# Interface swaps in a minibinder against a Bacteroidota restriction endonuclease

Target, a restriction endonuclease from Bacteroidota: MFTVKVEKRIIRHCKTVLETHNFGNRFTANGTKDQQLTGIIGQSVVMSFFDLGLMDGLGGCDLGVDLIVNNKTIDVKTMGRTTDVKKSYTNNFIKLQDYFKTDIYIFCSYHKNKEELTVCGWIDKDTFITKRRYFPKGTIRTRTNQTTFTTFTDLFEIDNCHLNTVSNVLDLKKKLNHPLNFNKS

Starting minibinder: DDDDDEGDDTDIFFILARLASGSPNSDELFAPFDDLSPDDFLEALIFFGVPPDARPKIMERYRRWKASQ

All structures and effects on binding are computational predictions, not measurements.

## I12→T and E43→L

The starting design is the first template. Its I12, in helix 1, packs against target I94, L96 and Q97, while E43, in helix 3, forms a salt bridge with target K137. Our model estimates that I12→T with E43→L greatly diminishes binding, and the template stays. No reliable pose emerges. Losing either hydrophobic bulk or the charge pair could be responsible.

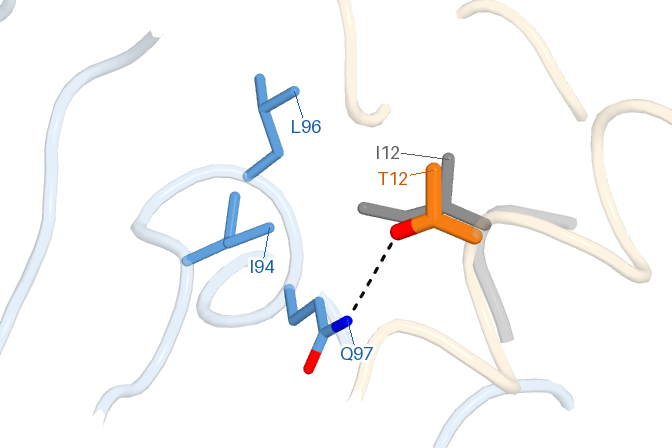
I12→T beside target I94, L96 and Q97, with the old side chain gray, the new one orange and target residues blue. These views use one predicted model apiece and draw its polar contacts as dashes; the discussion ignores those that don't recur across predictions.

## A17→V

Binder A17, in helix 1, rests against target F23. With A17→V, predicted binding improves, and this variant becomes the template. Valine keeps F23 and also reaches target H21, so its extra methyl groups probably fill space beside the two rings.

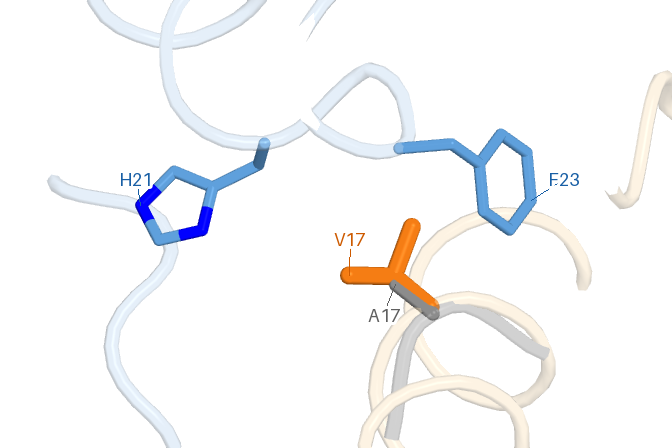
A17→V beside target H21 and F23.

## F47→I

Binder F47, in helix 3, packs against target F152. The F47→I variant has about the same predicted affinity and is not kept. Isoleucine still meets F152, suggesting that this contact does not require an aromatic ring.

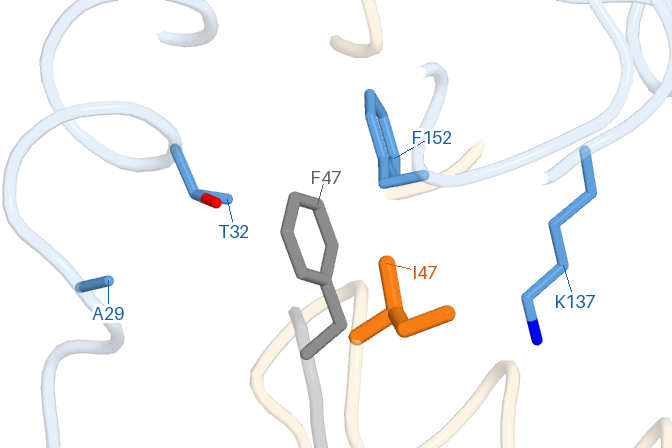
F47→I near target T32, K137 and F152.

## T10→Y

Binder T10, in helix 1, only grazes target Q35, Q36, G39 and I40. The model estimates that T10→Y sharply weakens binding, so the template stands. The variant has no dependable pose. A large ring may simply not fit so close to the target helix.

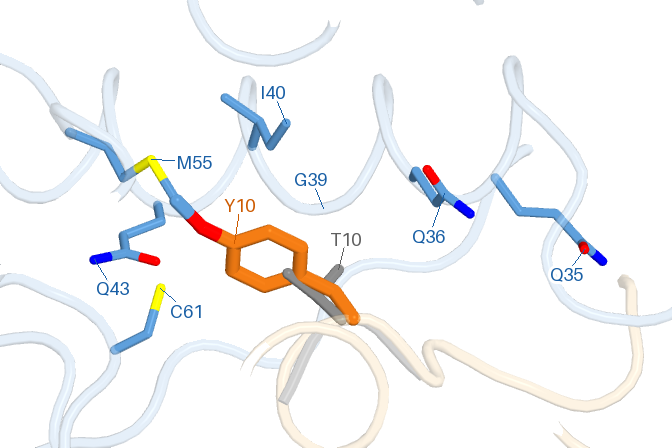
T10→Y near target Q35, Q36, G39 and I40.

## A20→F

Binder A20, in helix 1, touches target F23. With A20→F, predicted binding holds steady, and the swap is dropped. Phenylalanine meets the same residue and finds no other partner, which may explain why its bulk adds little.

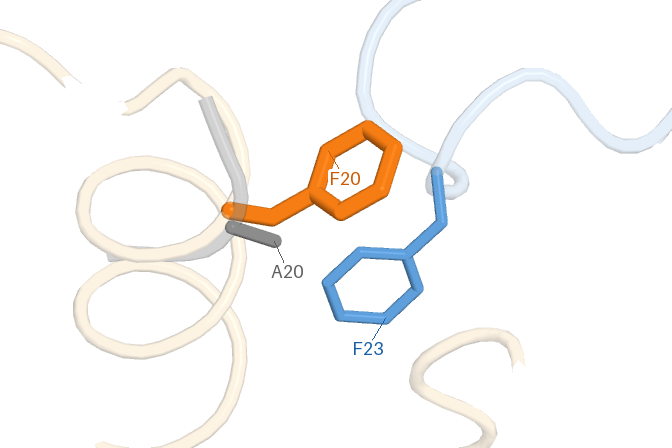
A20→F beside target F23.

## D3→Q and I12→Y

Binder D3, in the N-terminal loop, now only brushes target R81 and R143, while I12 lies against target I94, L96 and Q97. The D3→Q, I12→Y variant shows a large predicted affinity loss and is set aside.

Q3 packs on target M79 and makes a backbone hydrogen bond to R143. Y12 contacts target L96, Q97 and F100, with hydrogen bonds to the backbone, but leaves I94. Binder F33 and D40 also lose target L96 and K137, respectively. Tyrosine may displace its neighbors, though neither swap is isolated.

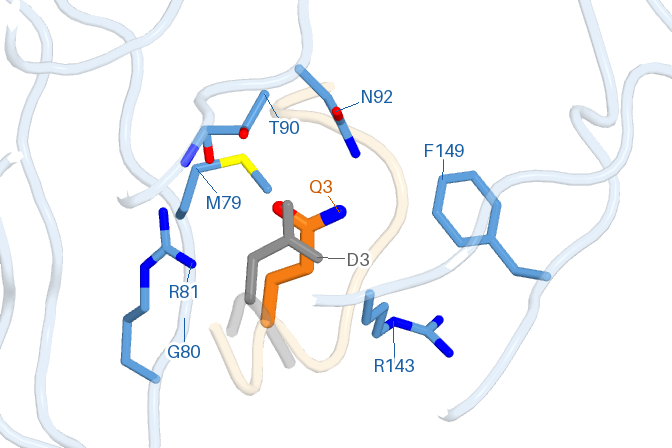
D3→Q near target M79, R81 and R143.

## D3→E

Binder D3 again starts in faint contact with target R81 and R143. The model estimates that D3→E leaves binding about unchanged, and aspartate stays. The longer acid hydrogen-bonds to target T144 while binder D1 loses its bond to that residue, plausibly an even trade.

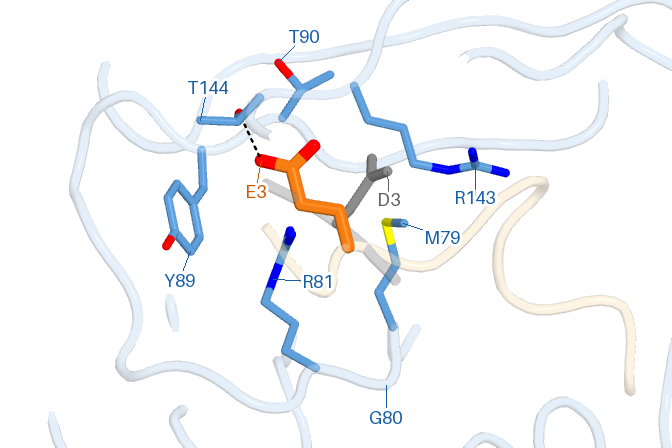
D3→E near target R81, R143 and T144.

## D8→G

Binder D8, in the loop before helix 1, packs on target K77 and hydrogen-bonds to the T78 backbone, while its own backbone bonds to target Q97. With D8→G, predicted binding deteriorates, and the template is retained. Glycine makes only glancing contacts. Binder D9 picks up K77 and Q97, but apparently cannot replace the lost anchor, and the added flexibility may also cost.

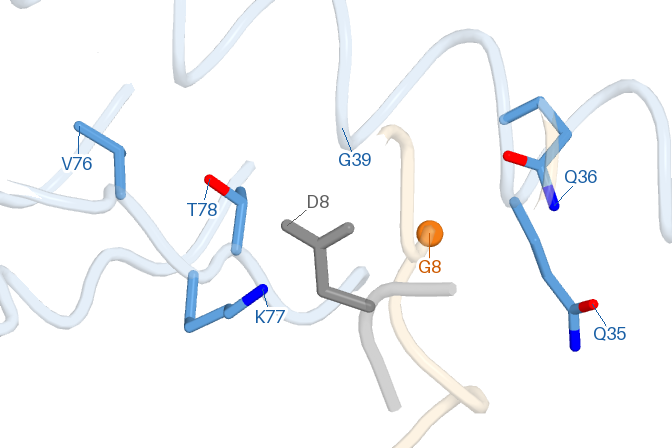
D8→G near target Q35, K77 and T78.

## F33→L and F47→Y

Binder F33, in the loop after helix 2, packs on target L96, and binder F47 on target F152. The F33→L, F47→Y variant gains predicted affinity and becomes the template. L33 scarcely reaches L96, whereas Y47 hydrogen-bonds to target Q35. The new hydroxyl is a plausible cause, but this comparison cannot separate the swaps.

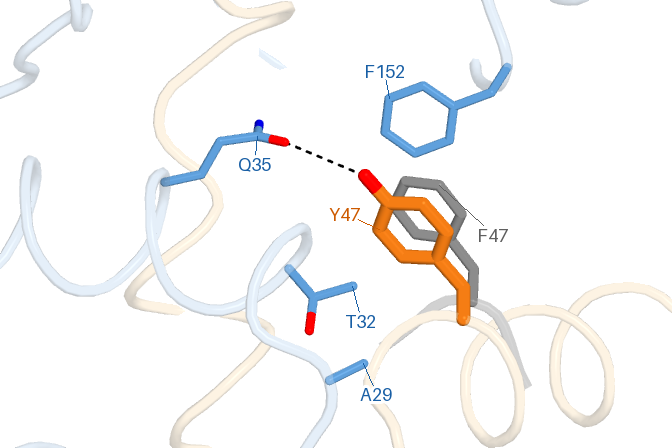
F47→Y near target T32, Q35 and F152.

## D11→K

Binder D11, in helix 1, forms a salt bridge with target K77 and packs on F100, but lies near the like-charged target D66 and D75. The model estimates that D11→K diminishes binding, so D11 remains. Lysine pairs with both aspartates and packs on target V65 and F100. However, the K77 bridge is gone, as are hydrogen bonds from binder D3 and D5. The original pairing may matter more than the nearby repulsion.

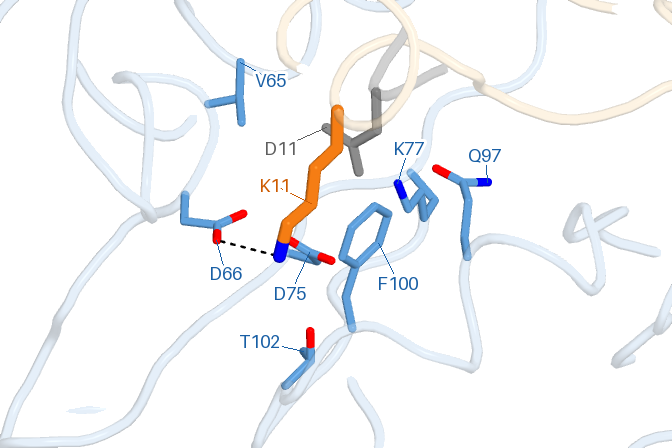
D11→K among target D66, D75, K77 and F100.

## D2→P

Binder D2, in the N-terminal loop, lightly touches target R143 and N145. With D2→P, predicted binding improves, giving a new template. Proline itself makes only light contacts, but binder D1 gains a backbone hydrogen bond with target T144, and D3 engages target R81 and T82. Binder D5 loses some contacts. Proline's restricted backbone may hold the terminus in a favorable shape.

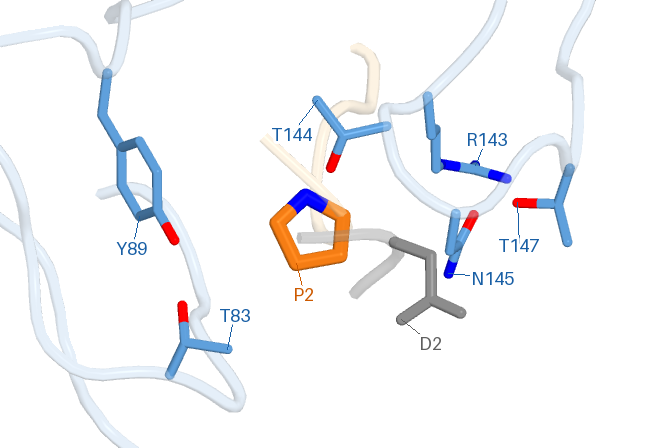
D2→P near target Y89, R143, T144 and N145.

## D11→K with P2 present

In this template, binder D11 still bridges to target K77 and touches F100, close to D66 and D75. The D11→K variant shows a large predicted affinity loss and is discarded. Lysine again pairs with the aspartates and now bonds to the target G64 backbone, but sits near the positive K77. Binder E6 and I15 lose target I94 and L63, respectively. Both lysine variants suggest that pairing with K77 is worth preserving.

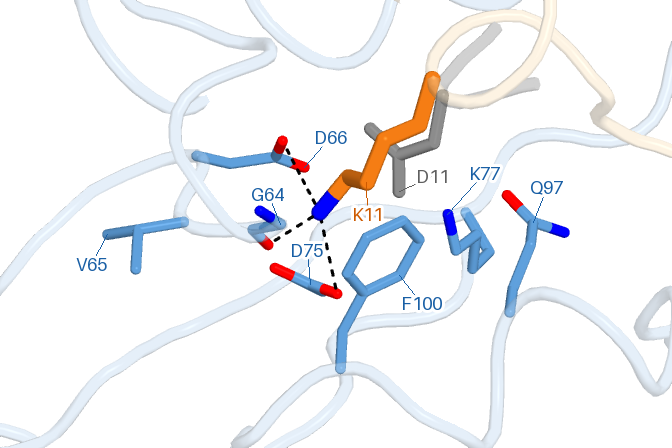
D11→K among target G64, D66, D75 and K77.

## D4→W and I15→M

Binder D4, in the N-terminal loop, forms a salt bridge with target R141, hydrogen-bonds to N92 and R143, and packs on F149, near the acidic E157. Binder I15, in helix 1, contacts target L63. The model estimates that D4→W with I15→M greatly reduces binding, and neither is kept.

Tryptophan packs broadly and retains the hydrogen bonds but forfeits the salt bridge, and binder E6 loses contacts with target I94 and F152. M15 still meets L63. Disruption of the loop is plausible, although methionine may contribute.

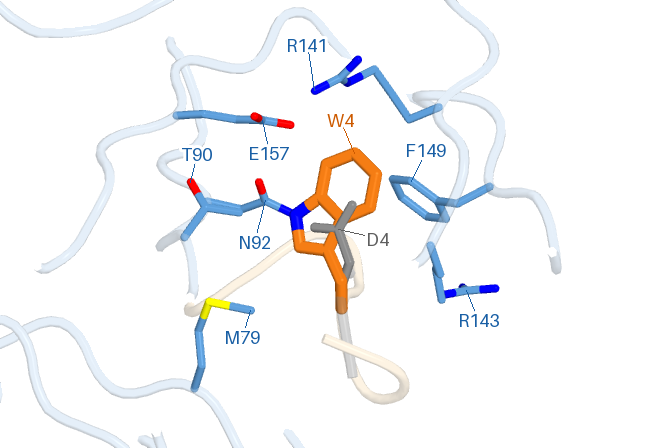
D4→W among target N92, R141, R143 and F149.

## I12→L

Binder I12 packs against target I94, L96 and Q97. With I12→L, predicted binding falls below that of the template, which stays. Leucine has the same partners, so its own contacts do not explain the loss. Elsewhere, binder L16 and Y47 lose target F23 and T32, hinting that the different branching shifts how the binder sits.

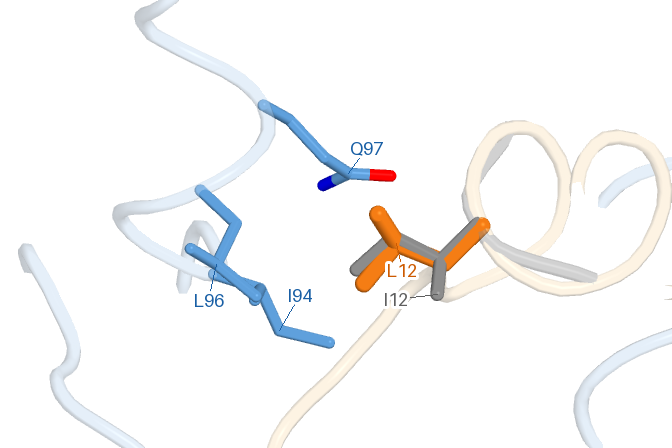
I12→L beside target I94, L96 and Q97.

## L33→F

Binder L33 makes marginal contact with target L96. The L33→F variant, restoring the original residue, is about level in predicted affinity and is not adopted. Phenylalanine regains the L96 packing to no clear benefit. This suggests that F47→Y drove the earlier paired gain.

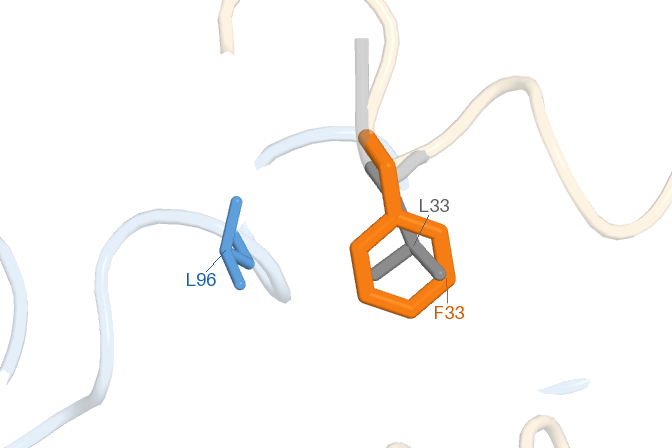
L33→F beside target L96.

## L29→S

Binder L29, in helix 2, touched target L63 in the starting design but has no persistent target contact in the template. The model estimates that L29→S greatly diminishes binding, and leucine stays. Serine has no stable partner either, so direct contacts offer no explanation. Leucine may support the binder's fold, since binder I12 and Y47 lose target I94 and T32 without it.

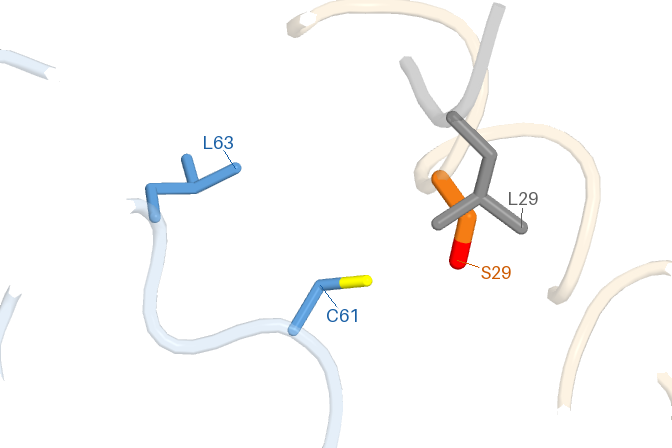
L29→S near target C61 and L63.

## Final design

The best design carries D2→P, A17→V, F33→L and F47→Y. It has a confidently modelled interface and is predicted to bind far better than the start.

Final sequence: DPDDDEGDDTDIFFILVRLASGSPNSDELFAPLDDLSPDDFLEALIYFGVPPDARPKIMERYRRWKASQ

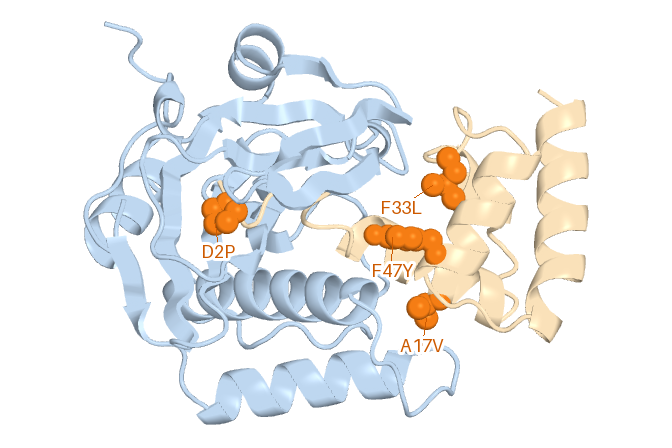
The final complex, with the target pale blue, the binder pale orange and side chains that differ from the start as orange spheres.

## What the target wants

The predictions favor a hydrophobic helix 1. Binder F13 and V17 cover target H21 and F23, F14 reaches target I40 and M55, and I15 meets target L63. Against target I94, L96 and Q97, isoleucine at binder position 12 does best among the residues tried.

Around this core, they favor acidic side chains: binder D8 and D11 at target K77 and, on evidence from paired swaps only, D4 at target R141 and E43 at target K137. Proline suits binder position 2, and tyrosine at 47 adds a hydrogen bond to target Q35 while packing on F152. Binder positions 3, 20 and 33 tolerate some variation.

The predictions disfavor a bulky ring at binder position 10, glycine at 8, lysine at 11 and serine in place of L29, even where a swap brings new contacts or lies outside the direct interface.